Substitutions in a minibinder against Darcynin 1

A tryptophan on a strand of the bacterial protein Darcynin 1 lies beside a helical surface of alanine, valine and leucine, bordered by arginines. A 72-residue minibinder is modelled with its four strands across this site. All structures and binding effects described here are computed predictions, not experimental measurements.

Target sequence: MSDRPRLIAVVTLQVHPAWLALTRAERSARVAALAPVLARYPDVRVRWCDADALGRGYTDFALCEFDDLLRYHSLWEELRDTPLFTTPYMELRDALLGIEDGYRHHESQRREA

Starting binder sequence: MSEKMLEALRELAKELGLDDPQIFIVPYPGNRYAVAFMEEREREDGSPYLIIKTVTRNDDGSLEVREYEISL

In silico complex, binder last:
């Protein structure tokens, strides 16, 4: 049972027009190249979300859950080196980091004092 | 890859709910490896996505499975 608080990142992603011009098979190949990277980081849980109608600026986001910031960082360093990002077909716009239930963790420590 | 290993991986894929996935063997430190399974699927509205399932071994010897869905 881990006592470390879970860290959460919201990574916003922008699809470039070149991505939209690819065939389904070509898109599948670029996404498939992520699989070996994801497999190396099972301790960084990633949920990739399609943003149906966010308007301008970005089209997808990834919710990441982890307890080791350096592992999260290494995952994204490797992901950004894949063809999906280097061409680019997709661009990492921003990453917002937080601590899951940070307020409850803080309150718990105060009660013990 | 031996025919025995491939057959075992296909049996594992069926246990994970996959029909005919692509299979990747992914090496990482300590003479270990992970397996990634990938299969195209369609959402209820017909839009395509790639489901990726990875299998790694925890320190206690149990298997850890992670799932990713990425829109195409």
């Amino acid at each position: 049972m881990s006592d470390r608080p879970r860290l959460i990142a919201v990574v916003t992603l922008q699809v470039h027009p070149a991505w939209l011009a690819l065939t389904r098979a070509e898109r599948s190949a670029r996404v498939a190249a992520l699989a070996p990277v994801l497999a190396r980081y099972p301790d960084v849980r990633v949920r990739w979300c399609d943003a149906d109608a966010l308007g301008r600026g970005y089209t997808d986001f990834a919710l990441c859950e982890f307890d080791d910031l350096l592992r999260y960082h290494s995952l994204w360093e490797e992901l950004r080196d894949t063809p999906l990002f280097t061409t680019p077909y997709m661009e990492l716009r921003d990453a917002l980091l937080g601590i899951e239930d940070g307020y409850r963790h803080h309150e718990s420590q105060r009660r013990e004092a | 890859m031996s025919e025995k290993m491939l057959e075992a991986l296909r049996e594992l894929a069926k246990e994970l709910g996959l029909d005919d996935p692509q299979i990747f063997i992914v090496p990482y430190p300590g003479n270990r490896y992970a397996v990634a399974f990938m299969e195209e699927r369609e959402r209820e509205d017909g839009s395509p996505y790639l489901i990726i399932k990875t299998v790694t071994r925890n320190d206690d010897g149990s298997l850890e499975v992670r799932e990713y869905e990425i829109s195409l």

Each round makes two substitutions in the working design, the best binder so far, and is compared with it. Substituted positions always belong to the binder. Because the substitutions come in pairs, the share of either in an outcome can only be inferred.

Round 1 changes E to S at position 15 and I to V at position 52, and predicted binding is greatly reduced. Binder E15 has no steady target contact, whereas I52 rests on target A35. The variant cannot be placed reliably and is dropped; the shorter valine may leave a gap over the small alanine.

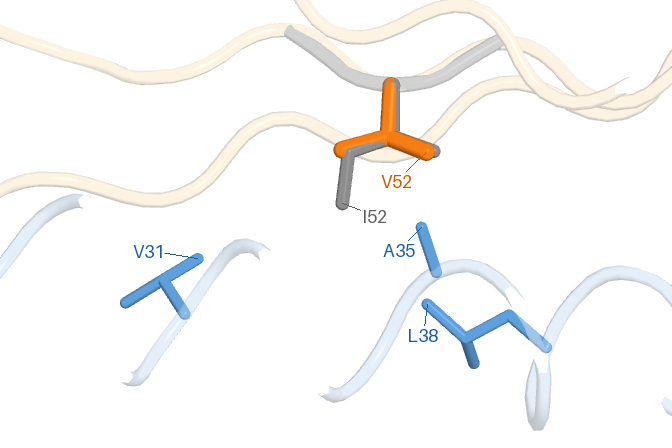
I to V at position 52, overlaid on the earlier pose near target V31, A35 and L38, with the old side chain gray, the new one orange and target residues blue. The close-ups each come from a single predicted structure, whose polar contacts are dashed; some don't hold up in repeat predictions, and the text doesn't count them.

Round 2 changes F to Y at position 24 and V to E at position 26, and predicted affinity rises. Either ring lies against target P36. The glutamate trades valine's packing on target P36, A39 and R40 for a salt bridge with R40, a plausible source of the gain. Binder S71 also acquires a hydrogen bond to target D50. Both substitutions are carried forward.

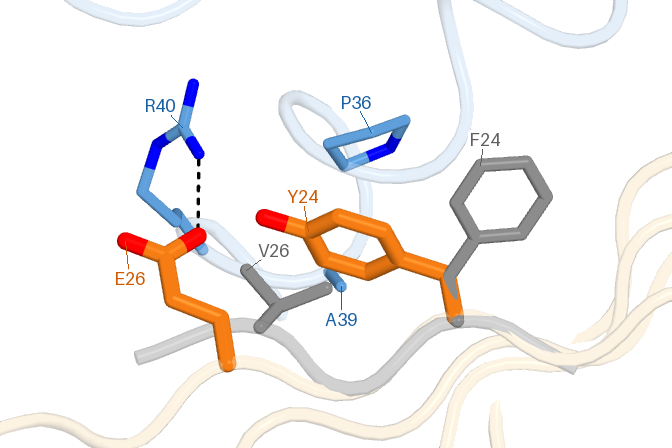
V to E at position 26 and F to Y at position 24, with target P36, A39 and R40.

In round 3, A to P at position 34 and I to R at position 70 make predicted binding much weaker. No dependable pose emerges, and the pair is set aside. Proline may distort the binder's second strand, while arginine would bring charge to the spot where isoleucine meets the nonpolar target residues V31 and W48.

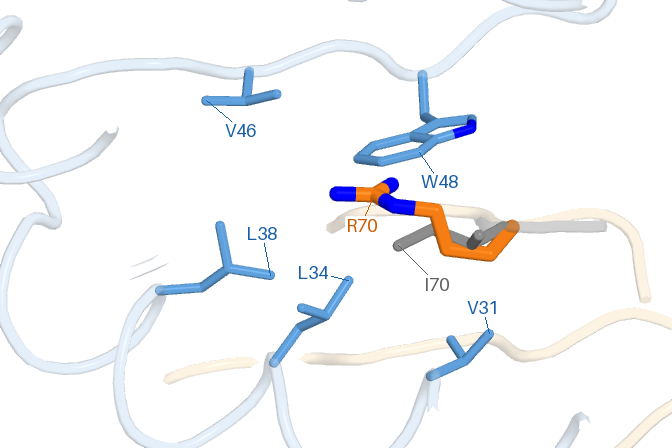
I to R at position 70, overlaid on the earlier pose near target V31, L34, L38, V46 and W48.

Round 4 pairs T to M at position 56 with L to W at position 72, and predicted affinity falls sharply. In the working design, T56 touches target P42, and the terminal L72 fits against target R27, S28 and V31. The larger replacements may not fit, although the variant's placement is too uncertain to show this. Neither is kept.

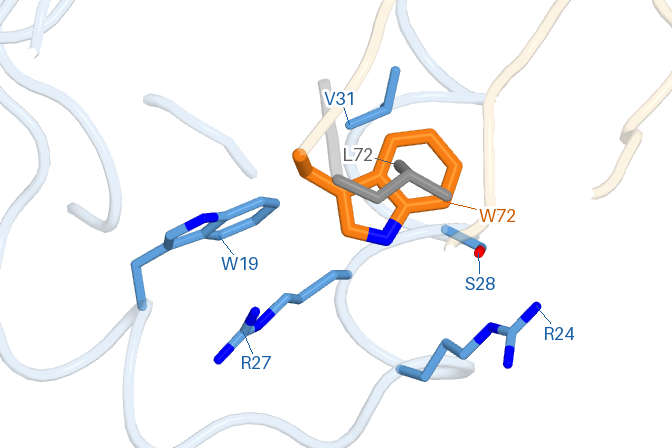
L to W at position 72, with target W19, R24, R27, S28 and V31.

With I to F at position 52 and R to Y at position 66, round 5 greatly reduces predicted binding. Phenylalanine reaches target V31 as well as A35, and tyrosine leaves target P42 for R45 and V46, hydrogen bonding to the V46 backbone. However, binder T54 loses target A39 and binder S71 loses target D50, suggesting that the rings disturb the fit of the sheet. The working design stands.

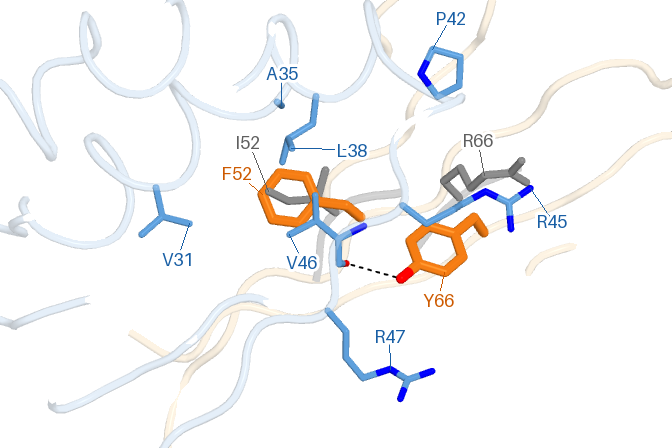
R to Y at position 66 and I to F at position 52, with target V31, A35, P42, R45 and V46.

Round 6 combines R to Y at position 43 with L to W at position 72, and predicted binding is far weaker. Binder R43 only grazes target D50 beforehand, and the variant, which has no reliable pose, is discarded. A second large loss with tryptophan at position 72 casts suspicion on that side chain without isolating it.

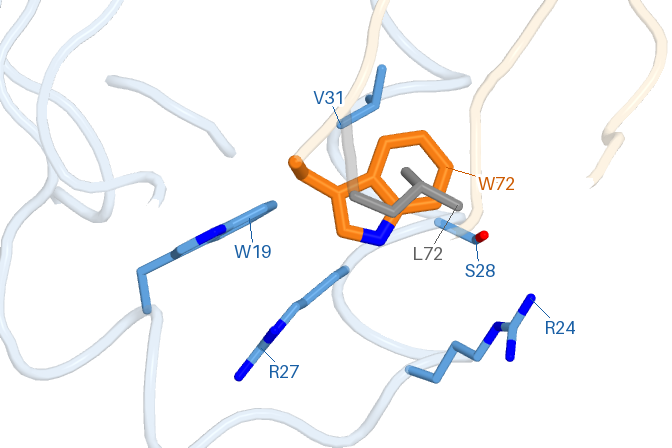
L to W at position 72, beside target W19, R24, R27, S28 and V31.

Round 7 changes P to V at position 48 and R to E at position 66, and predicted affinity falls steeply. Binder P48 lies against target R24, and binder R66 hydrogen bonds to the backbone of target P42. Glutamate might relieve repulsion from nearby target R45, but its side chain cannot donate a hydrogen bond to a backbone carbonyl. No trustworthy pose is available to check this, and the pair is dropped.

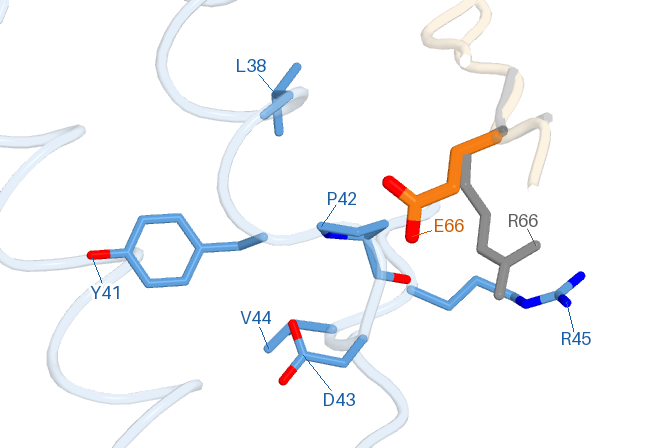
R to E at position 66, overlaid on the earlier pose near target P42, D43 and R45.

In round 8, E to N at position 26 and E to A at position 40 leave predicted binding greatly reduced. Binder E26 pairs with target R40, while binder E40 pairs with target R24 and hydrogen bonds to target S28. Removing both acids probably releases anchors at opposite ends of the helical surface. The variant has no clear placement and is not retained.

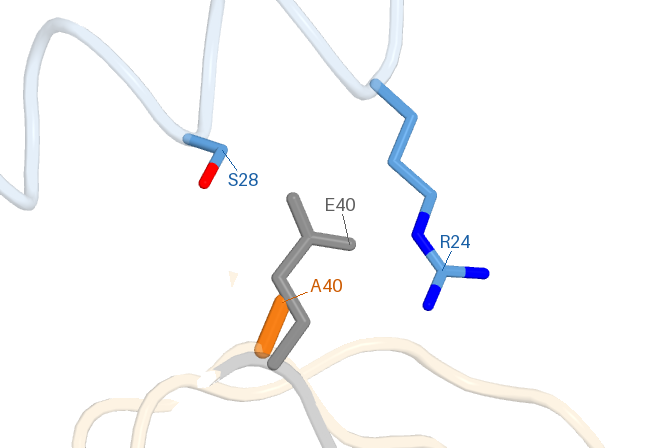
E to A at position 40, overlaid on the earlier pose near target R24 and S28.

Round 9 changes E to D at position 40 and R to N at position 66, and predicted binding is improved. Aspartate keeps the hydrogen bond to target S28, though the salt bridge with target R24 is absent from this model. Asparagine still bonds to the backbone of target P42 but no longer sets a positive charge beside target R45, which may explain the gain. Both enter the working design.

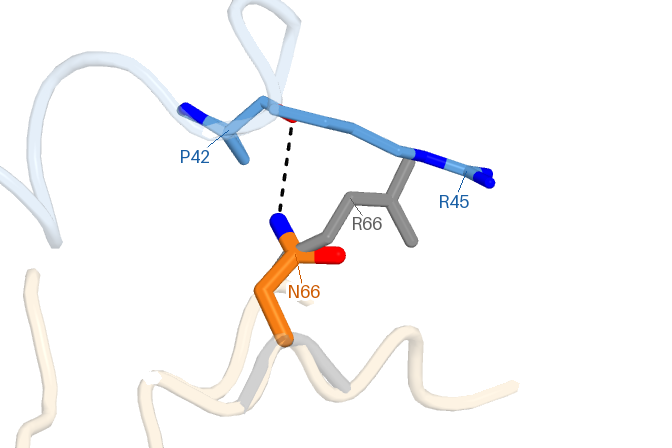
R to N at position 66, with target P42 and R45.

Round 10 introduces M to T at position 38 and P to W at position 48, and predicted binding is stronger. Threonine retains target A32 but gives up A35, tryptophan takes over the contact with target R24, and binder E42 loses its salt bridge to that arginine. The contacts alone do not explain the gain, but threonine suits a strand and an indole ring can stack on arginine. Both are kept, and in this design binder D40 forms a salt bridge with target R24.

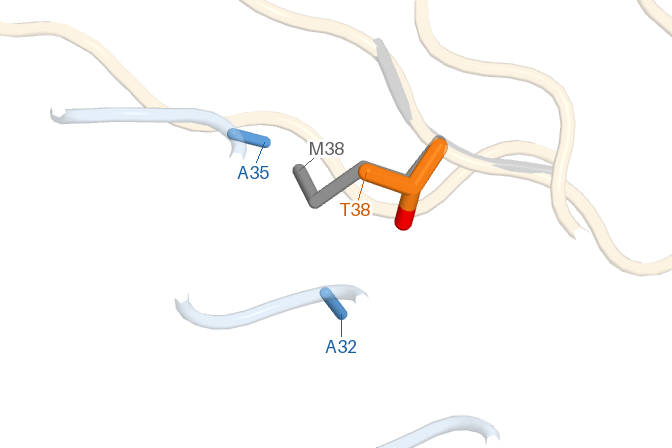
M to T at position 38, with target A32 and A35.

After K to E at position 4 and L to V at position 50 in round 11, predicted binding is essentially unchanged. Position 4 has no steady target contact in either form. Valine holds target V31 while losing A32, and binder L72 gains target R24, so some trimming seems tolerable. The working design stays as it is.

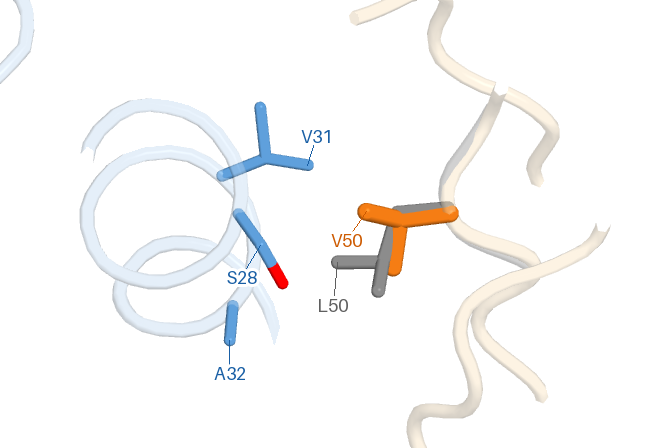
L to V at position 50, with target S28, V31 and A32.

Round 12 changes A to R at position 34 and I to V at position 70, and predicted affinity falls. The arginine keeps target A39 and adds packing and a backbone hydrogen bond at target R40, but lies near the like charge of target R71. Valine meets target V31 and W48 with a smaller side chain. Repulsion or looser packing could be responsible, and neither substitution is adopted.

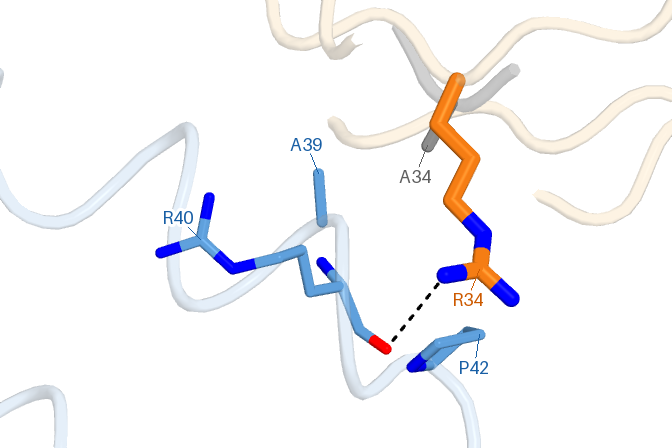
A to R at position 34, with target A39, R40 and P42.

In round 13, D to L at position 40 and L to Y at position 72 make predicted binding much weaker. Leucine forfeits the salt bridge with target R24 and the hydrogen bond to S28. Tyrosine keeps the backbone hydrogen bond to target R27 but loses V31. A new hydrogen bond from binder N66 to target R45 apparently cannot compensate, and the pair is rejected.

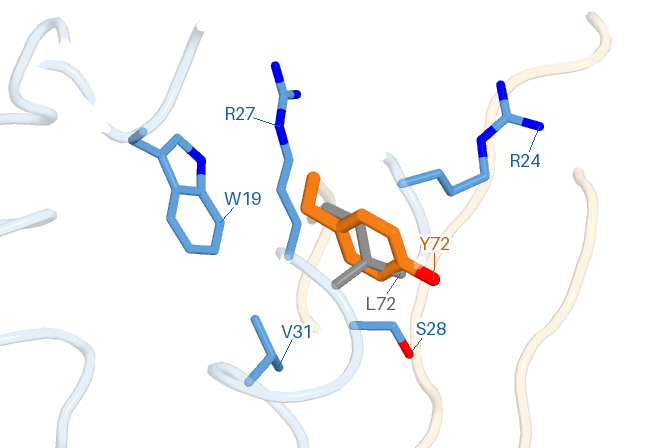
L to Y at position 72, with target W19, R24, R27, S28 and V31.

Round 14 pairs E to I at position 67 with Y to L at position 68, leaving predicted binding about unchanged. Position 67 only brushes target V46 either way. Leucine preserves the tyrosine's contacts with target L38 and V46 and adds target W48, suggesting that this patch needs nonpolar bulk more than a ring. The working design is retained.

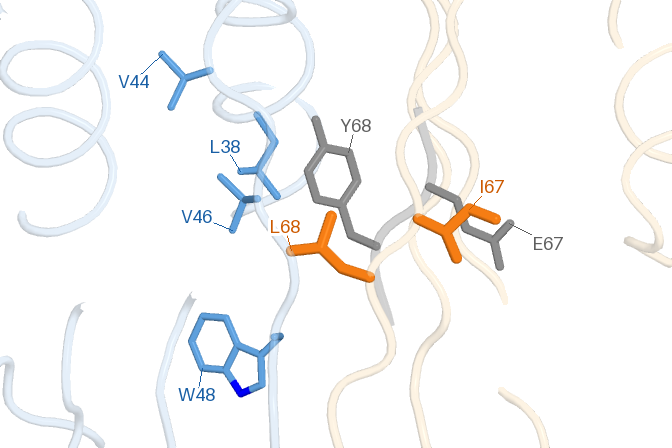
Y to L at position 68 and E to I at position 67, with target L38, V44, V46 and W48.

Round 15 changes T to M at position 38 and D to I at position 40, and predicted binding is greatly reduced. The variant finds no convincing pose and is dropped. Methionine is accommodated in earlier working designs, so the likelier cause is removal of the acid facing target R24 and S28.

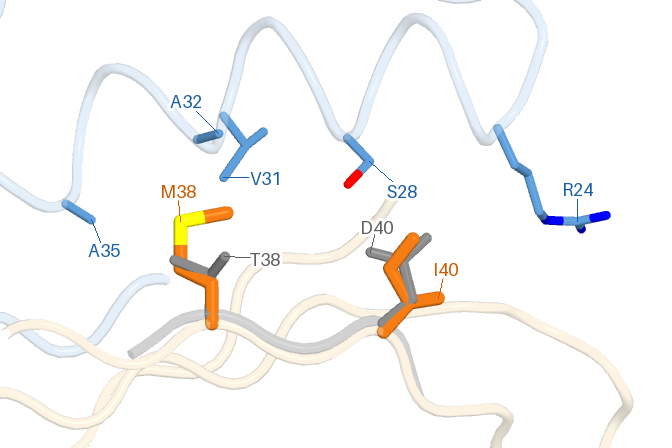
T to M at position 38 and D to I at position 40, with target R24, S28, A32 and A35.

With E to S at position 26 and I to Y at position 70 in round 16, predicted affinity falls. Serine replaces the salt bridge with hydrogen bonds to target R40 and the P36 backbone. Tyrosine extends to target L34 and L38, while binder L72 loses target V31. The added contacts seem not to repay the lost charge pairing and packing, and neither substitution is kept.

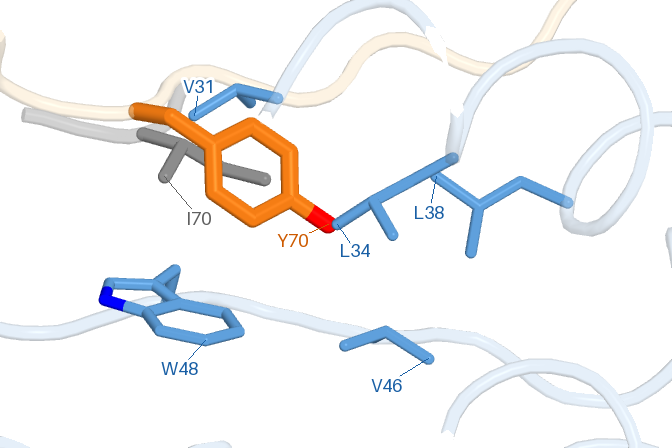
I to Y at position 70, with target V31, L34, L38, V46 and W48.

Round 17 changes E to G at position 26 and E to P at position 64, and predicted binding is weaker. Glycine loses target P36 and R40, and proline loses a marginal contact with target P42. Both residues also tend to destabilize strands, which may contribute. The pair is set aside.

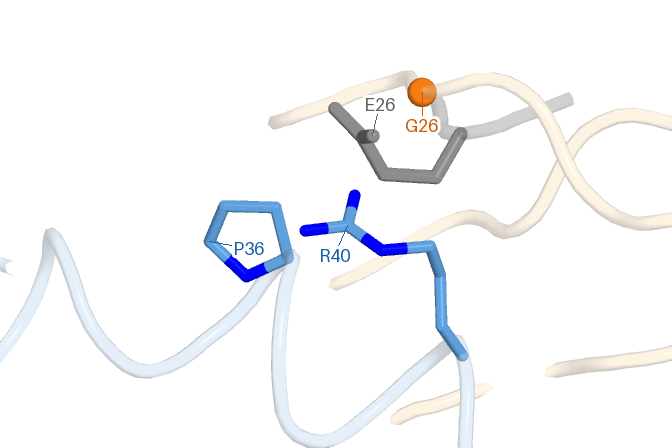
E to G at position 26, with target P36 and R40.

Round 18 changes P to K at position 29 and E to N at position 64, and predicted affinity rises. Position 29 has no steady target contact before or after, and asparagine only skims target P42 and R45, so direct contacts explain little. Binder E26 gains packing against target R40, perhaps because the first strand settles differently without proline. Both substitutions are kept.

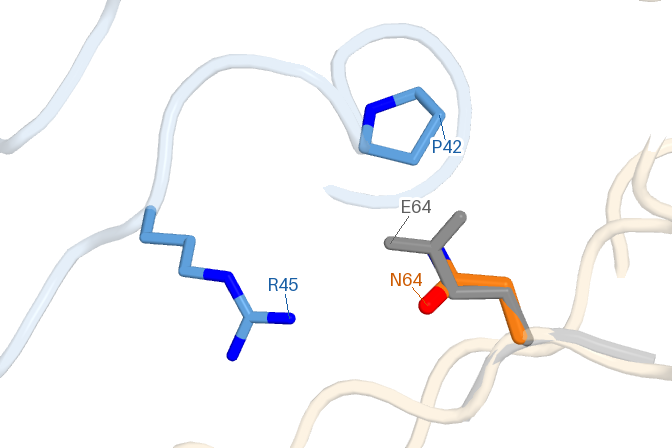
E to N at position 64, with target P42 and R45.

The best design overall carries the substitutions of rounds 2, 9, 10 and 18, giving binder Y24, E26, K29, T38, D40, W48, N64 and N66. Its predicted binding is much stronger than that of the starting design, and its interface is modelled with confidence.

Final binder sequence: MSEKMLEALRELAKELGLDDPQIYIEPYKGNRYAVAFTEDREREDGSWYLIIKTVTRNDDGSLNVNEYEISL

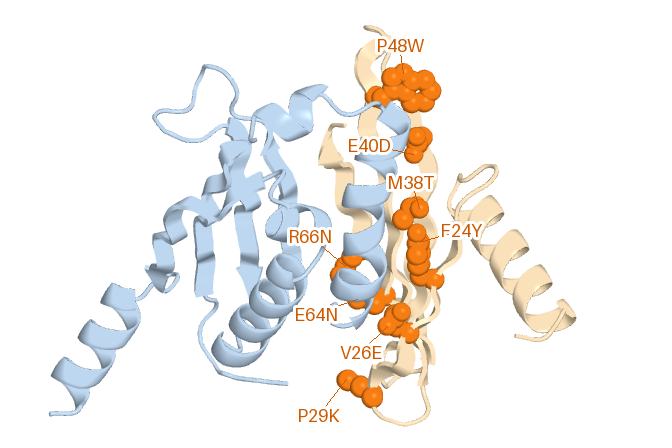
The whole final complex, with the target pale blue, the binder pale orange and side chains that differ from the start as orange spheres.

Against this target, the predictions favor a closely fitted nonpolar center flanked by acids. Binder position 26 favors glutamate opposite target R40, and position 40 an acid opposite target R24 and S28. Between them, aliphatic side chains at binder positions 50, 52, 70 and 72 cover target V31, A32, A35 and W48, while tyrosine or leucine at position 68 covers target L38 and V46. The favored design also has a neutral hydrogen bond donor at position 66 for the target P42 backbone, threonine at position 38 on target A32, and tryptophan at position 48 on target R24.

With the caution that every substitution has a partner, the predictions argue against removing either acid, placing aromatic rings at positions 52, 70 or 72, shortening either isoleucine at 52 or 70, adding proline to strands, and putting positive charge in the nonpolar center or beside the target's arginines.